# A nanobody against a histidine phosphatase family protein

The site on this histidine phosphatase family protein from Pseudomonadota poses a problem of mixed chemistry. Its helices, strands and loops place tryptophan, prolines and aliphatic side chains among hydroxyls, amides and charges. A binder has to cover the nonpolar surface while accommodating the polar groups beside it. All structures and binding effects described here are predicted by computation, and none has been measured.

Target sequence: MKRLTLVRHAKSDWSLPGQADWDRPLNRRGQRDAPEMARRLRSRRLKPDAMLSSPAVRALTTATVMARELKLPAARLRQDERLYLASAEDMLAVIRELGGDARHLMLFGHNPGITDFANRLSAGEHIDNLPTCGVFTAAFDVDRWAEIDWGGGIEPEFDYPKNHT

Starting nanobody: QVQLVESGGGLVQPGGSLRLSCVDSRSSFEYDLMNWYRQAPGKERELVAALTRTGFRRYADSVKGRFTISRDNAKNTVYLQMRDLKPEDTAVYYCNLFNLLTQRRSPWGQGTQVTVSS

Residues are numbered sequentially along each chain, not by an antibody scheme. Each variant is built on and compared with the parent sequence, the best design up to that point.

## The three CDRs and the surface around W22

The first variant combines F56Y in CDR2 with L100Y in CDR3. F56 lies against the target's P55, Q79 and E81, and L100 against its helical L60 and T61. Predicted affinity is far lower, and the parent is kept. No reliable binding geometry emerges. Both substitutions add bulk and a hydroxyl at existing contacts, so either could be responsible.

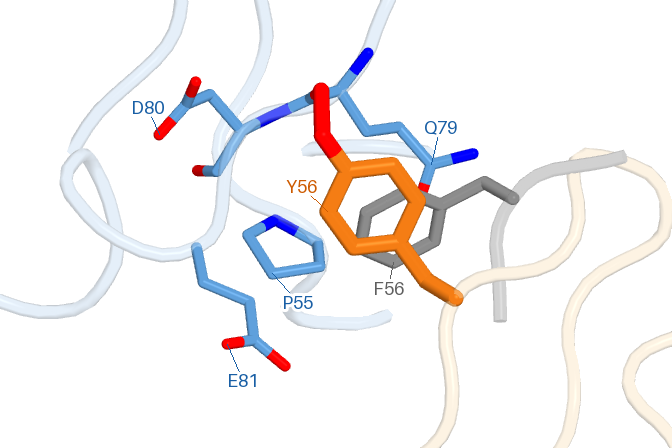
F56Y beside the target's P55, Q79, D80 and E81, with the old side chain gray, the new one orange and target residues blue. Here and below, any dashes link polar atoms that lie close in one sampled model; the description keeps to bonds found in a majority of the models.

R58H changes a CDR2 arginine that rests on the target's W22. This substitution is predicted to strengthen binding and joins the parent sequence. Histidine keeps the packing and adds a hydrogen bond to W22, while framework residues Y37 and L47 gain packing against the target's D23. A compact ring with polar nitrogens probably suits the tryptophan better than a long, flexible cation does.

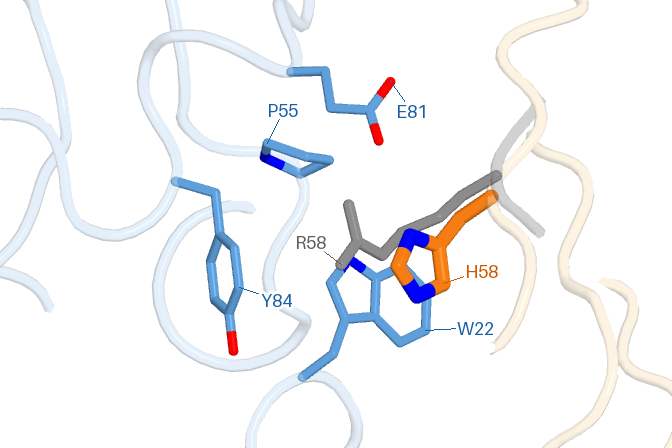
R58H with the target's W22, P55, E81 and Y84.

Y31A and L33P together alter CDR1, where Y31 touches the target's T64 and L33 its W22. The variant is far inferior by the score and is dropped. It cannot be placed on the target with confidence. Alanine removes an aromatic surface and proline constrains the backbone, but the two effects cannot be separated here.

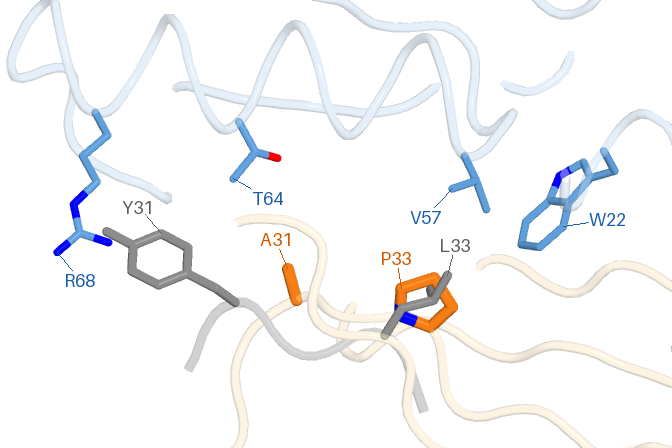
Y31A and L33P with the target's W22, V57, T64 and R68.

R53Y in CDR2 comes with S106T in CDR3, and neither original residue has a persistent contact with the target. Predicted affinity is higher, so both are carried forward. Y53 packs against the target's T64 and hydrogen-bonds to it. Nearby, the binder's T52 reaches L60 and its T54 bonds to Q79, although L47 loses D23. Since T106 makes no lasting contact, the tyrosine is the likelier contributor, but this variant does not isolate it.

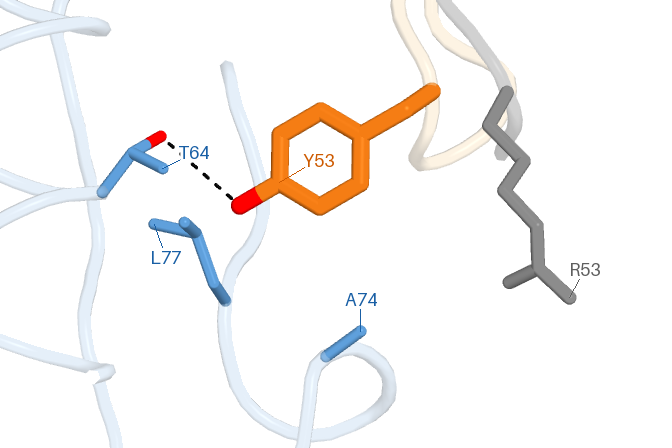
R53Y with the target's T64, A74 and L77.

## The P25–V57 patch and the CDR2 face

F98I replaces the CDR3 ring that covers the target's P25 and V57. Binding is predicted to weaken, and F98 stays. Isoleucine holds no stable contact, and the binder's Q103 also loses its packing on the target's L26. Hydrophobicity alone seems insufficient, perhaps because a short, branched chain cannot span the patch.

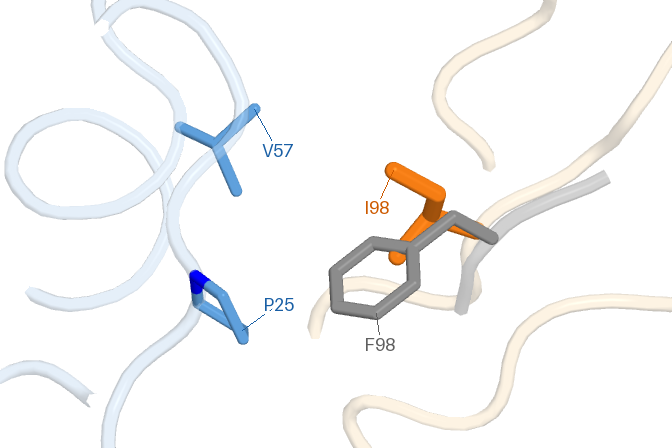
F98I with the target's P25 and V57.

F56S puts a small hydroxyl side chain in place of the ring lying across the target's P55, Q79 and E81. Predicted affinity is much lower, and the substitution is rejected. Serine reaches only Q79. Proline and the methylene groups of glutamine and glutamate offer a nonpolar surface, which serine is probably too small to cover.

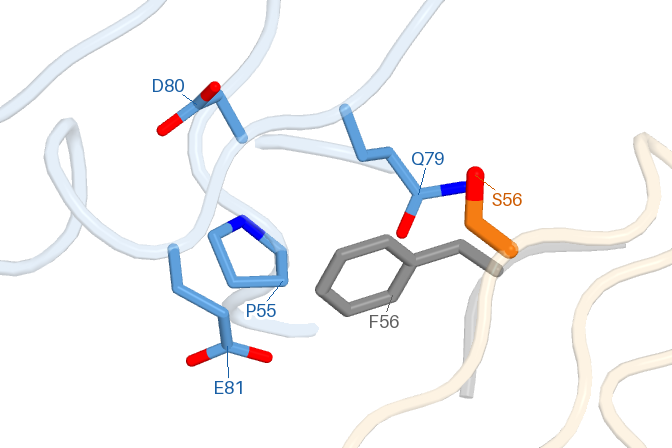
F56S with the target's P55, Q79, D80 and E81.

Y53R and H58R restore both starting arginines in CDR2, replacing the tyrosine on the target's T64 and the histidine on its W22. By the score this variant is greatly inferior, so Y53 and H58 remain. R58 still touches W22 and forms a salt bridge with the target's E81, but R53 finds no regular partner. Some packing appears elsewhere, while the binder's T52, T54 and F98 lose their respective contacts with L60, Q79 and P25. An exposed ion pair, which competes with water, apparently cannot offset these losses. The variant differs from the start only by S106T, suggesting that the threonine alone does not explain the earlier gain.

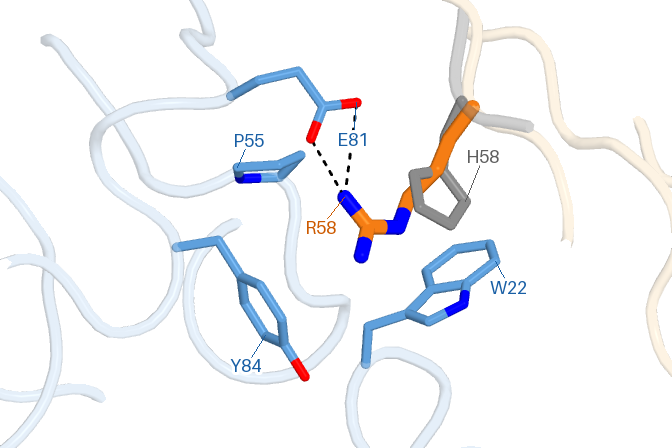
H58R with the target's W22, P55, E81 and Y84.

F56M offers a flexible thioether to the target's P55, Q79 and E81, the three partners of the phenyl ring. It is predicted to weaken binding and is not retained. Methionine touches all three, while the binder's L101 gains T64 and its Q103 loses packing on L26. The contacts alone do not explain the decline. A flat, rigid ring may fit more closely and give up less freedom on binding.

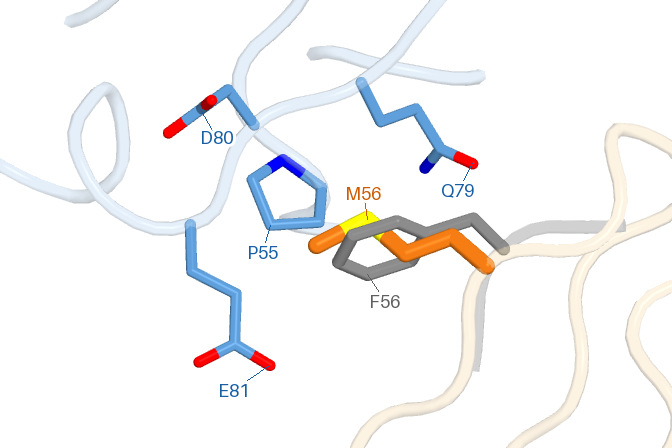
F56M with the target's P55, Q79, D80 and E81.

T54F exchanges a CDR2 threonine, hydrogen-bonded to the target's Q79, for an aromatic residue. Predicted affinity is lower, and T54 is kept. The ring does reach the target's L60, A74 and L77, but the hydrogen bond is gone. The added nonpolar contact seems not to repay the lost polar pairing, or the ring may be awkward to accommodate.

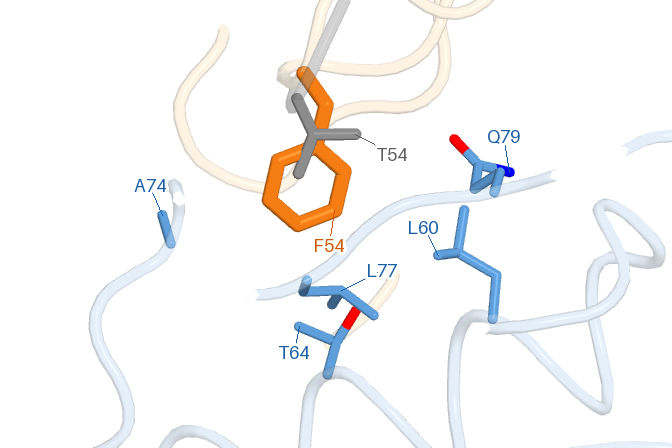
T54F with the target's L60, T64, A74, L77 and Q79.

L33A trims a CDR1 leucine that only grazes the target's W22 and V57, while F56L replaces the ring over its P55, Q79 and E81. The pair is predicted to weaken binding sharply and is set aside. A33 has no lasting contact, and L56 keeps P55 and Q79 but trades E81 for W22. The binder's L47 and Y53 also gain contacts with A20 and L60, respectively. The result fits a preference for phenylalanine at 56, though the smaller residue at 33 may contribute.

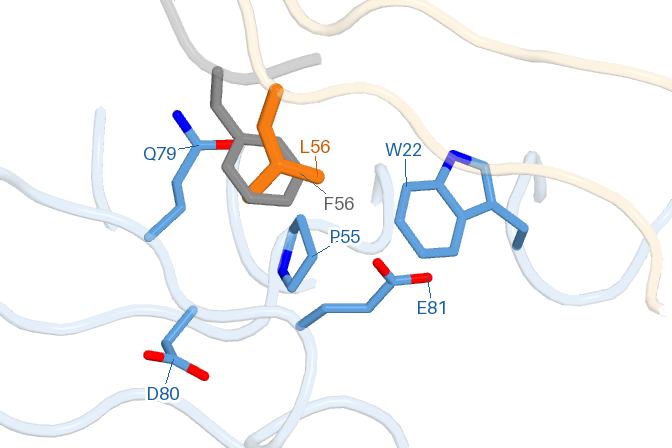
F56L with the target's W22, P55, Q79, D80 and E81.

## CDR3 and CDR1 along the L26 loop and the T64 helix

Q103N shortens a CDR3 amide by one methylene. The glutamine hydrogen-bonds to the target's L26 backbone and T61, and packs against its L26, Q31 and T61. The variant is superior by the score and becomes the parent sequence. Asparagine keeps the backbone bond and the packing on L26 and Q31, but gives up T61. Elsewhere the binder's T54 gains A74, H58 gains E81 and L101 gains T64, while Y53 loses its hydrogen bond to T64. The shorter amide may hold the same backbone anchor while letting the other loops settle more favorably.

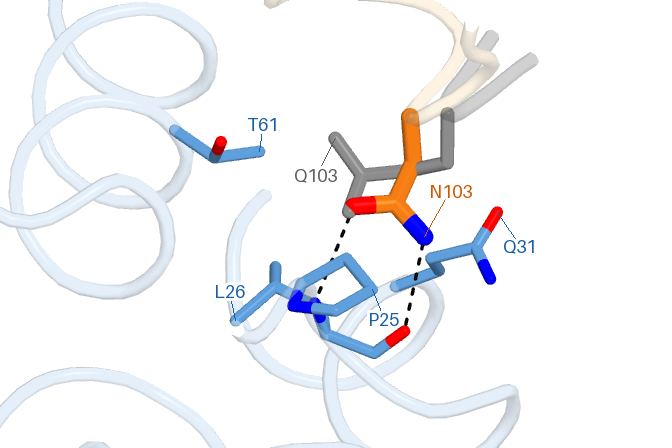
Q103N with the target's P25, L26, Q31 and T61.

Y31L and L100R both act on the helix face. The binder's Y31 now packs on the target's T64 and hydrogen-bonds to its R68, and L100 lies across L60, T61 and T64. Predicted affinity is far lower, leaving the parent unchanged. The model yields no dependable complex. Leucine cannot supply the bond to R68, and arginine brings charge to a largely nonpolar contact, so both are plausible causes.

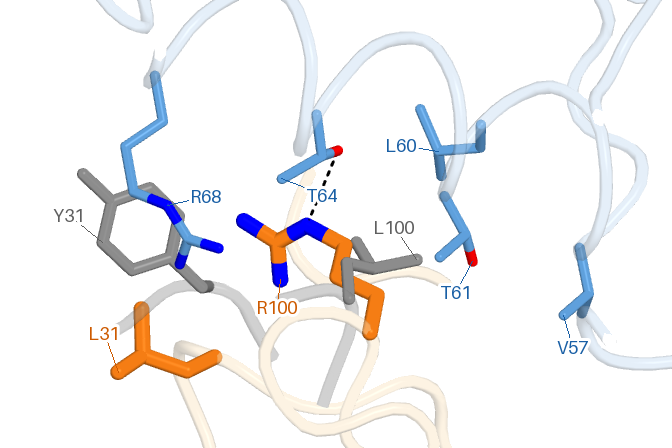
Y31L and L100R with the target's V57, L60, T61, T64 and R68.

R57Y changes a CDR2 arginine that brushes the target's E81, and L100K replaces the leucine on its L60, T61 and T64. This combination is predicted to weaken binding greatly and is discarded. Again no trustworthy pose is found. Burying a lysine charge would be costly, and all three variants that replace L100 lose a defined pose. Each carries a second substitution, however, so the importance of this leucine remains an inference.

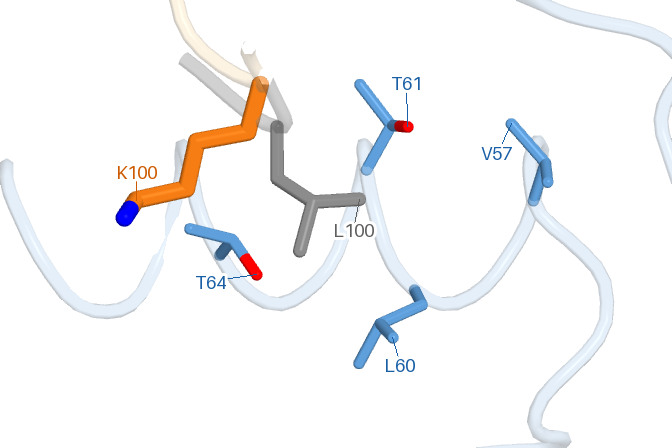
L100K, with the variant superimposed on the earlier design's pose, beside the target's V57, L60, T61 and T64.

F98Y adds a hydroxyl to the CDR3 ring on the target's P25 and V57. The result is inferior by the score, and phenylalanine is retained. Tyrosine keeps V57 but loses P25. The binder's L33 and A50 gain W22 and its Y53 bonds to T64 again, while Y37, T54 and H58 lose packing on D23, A74 and E81, respectively. Taken with F98I, this suggests that the patch suits a ring of phenylalanine's size with no polar tip.

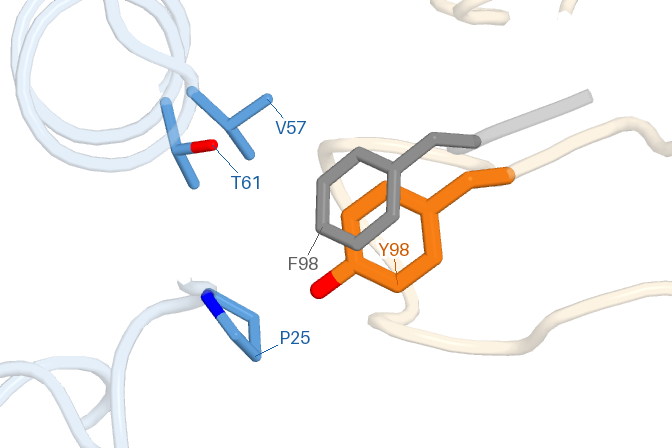
F98Y with the target's P25, V57 and T61.

Y31Q changes only the CDR1 tyrosine that rests on the target's T64 and bonds to its R68. Predicted affinity is lower, so Y31 stays. Glutamine scarcely reaches T64 and makes no bond to R68, and the binder's T54 and H58 lose their packing on A74 and E81. Tyrosine probably serves twice here, covering the helix with its ring and carrying a hydroxyl out to the arginine.

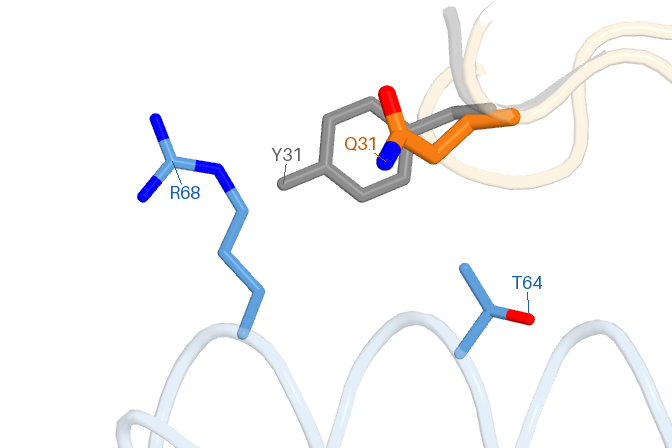
Y31Q with the target's T64 and R68.

L101N places an amide where a CDR3 leucine meets the target's T64, V65 and R68. Predicted affinity is essentially unchanged, and the parent is kept. Asparagine touches only R68, and the binder's T54 loses A74. The lost packing has little apparent cost, perhaps because this position is exposed enough to accept a polar group.

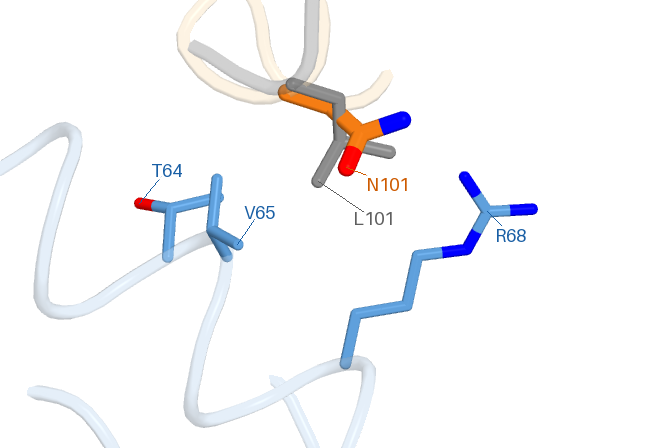
L101N with the target's T64, V65 and R68.

## The interface as a whole

The best design carries R53Y, R58H, Q103N and S106T. It is far superior to the starting nanobody by the score, and its interface is modelled with confidence.

Final nanobody: QVQLVESGGGLVQPGGSLRLSCVDSRSSFEYDLMNWYRQAPGKERELVAALTYTGFRHYADSVKGRFTISRDNAKNTVYLQMRDLKPEDTAVYYCNLFNLLTNRRTPWGQGTQVTVSS

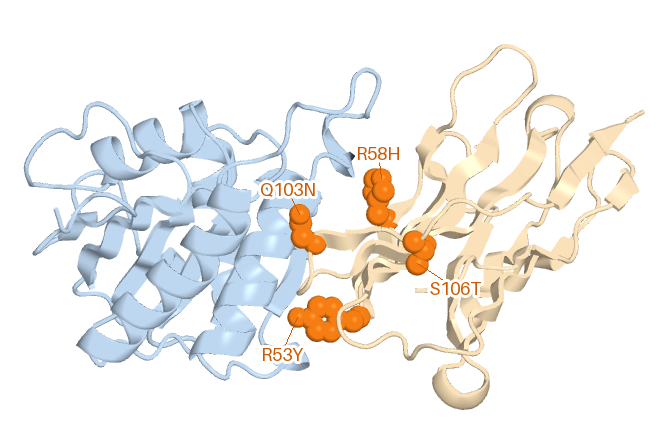
The final complex, with the target pale blue, the binder pale orange and side chains that differ from the start shown as orange spheres.

The predictions favor aromatic residues matched to particular surfaces. Phenylalanine is preferred at binder position 56, over the target's P55, Q79 and E81, and at 98, over its P25 and V57. Tyrosine at 31 links the target's T64 and R68, and histidine at 58 fits against W22 and E81. Tyrosine at 53, on T64 and A74, and leucine at 100, on L60, T61 and T64, also appear favorable, though neither is tested alone.

Compact polar residues are favored at binder position 54, where threonine bonds to the target's Q79, and at 103, where asparagine bonds to its L26 backbone. The binder's Y37 and R105 add a hydrogen bond and a salt bridge to the target's D23, although their value is untested. Position 101 accepts either leucine or asparagine.

The predictions argue against smaller or nonaromatic replacements at 31, 56 and 98, a hydroxyl on the ring at 98, a bulky ring at 54, arginine at 58 and, more tentatively, charge or extra bulk at 100. They favor side chains that fit their patch in shape and polarity, even where an alternative would touch more of the target.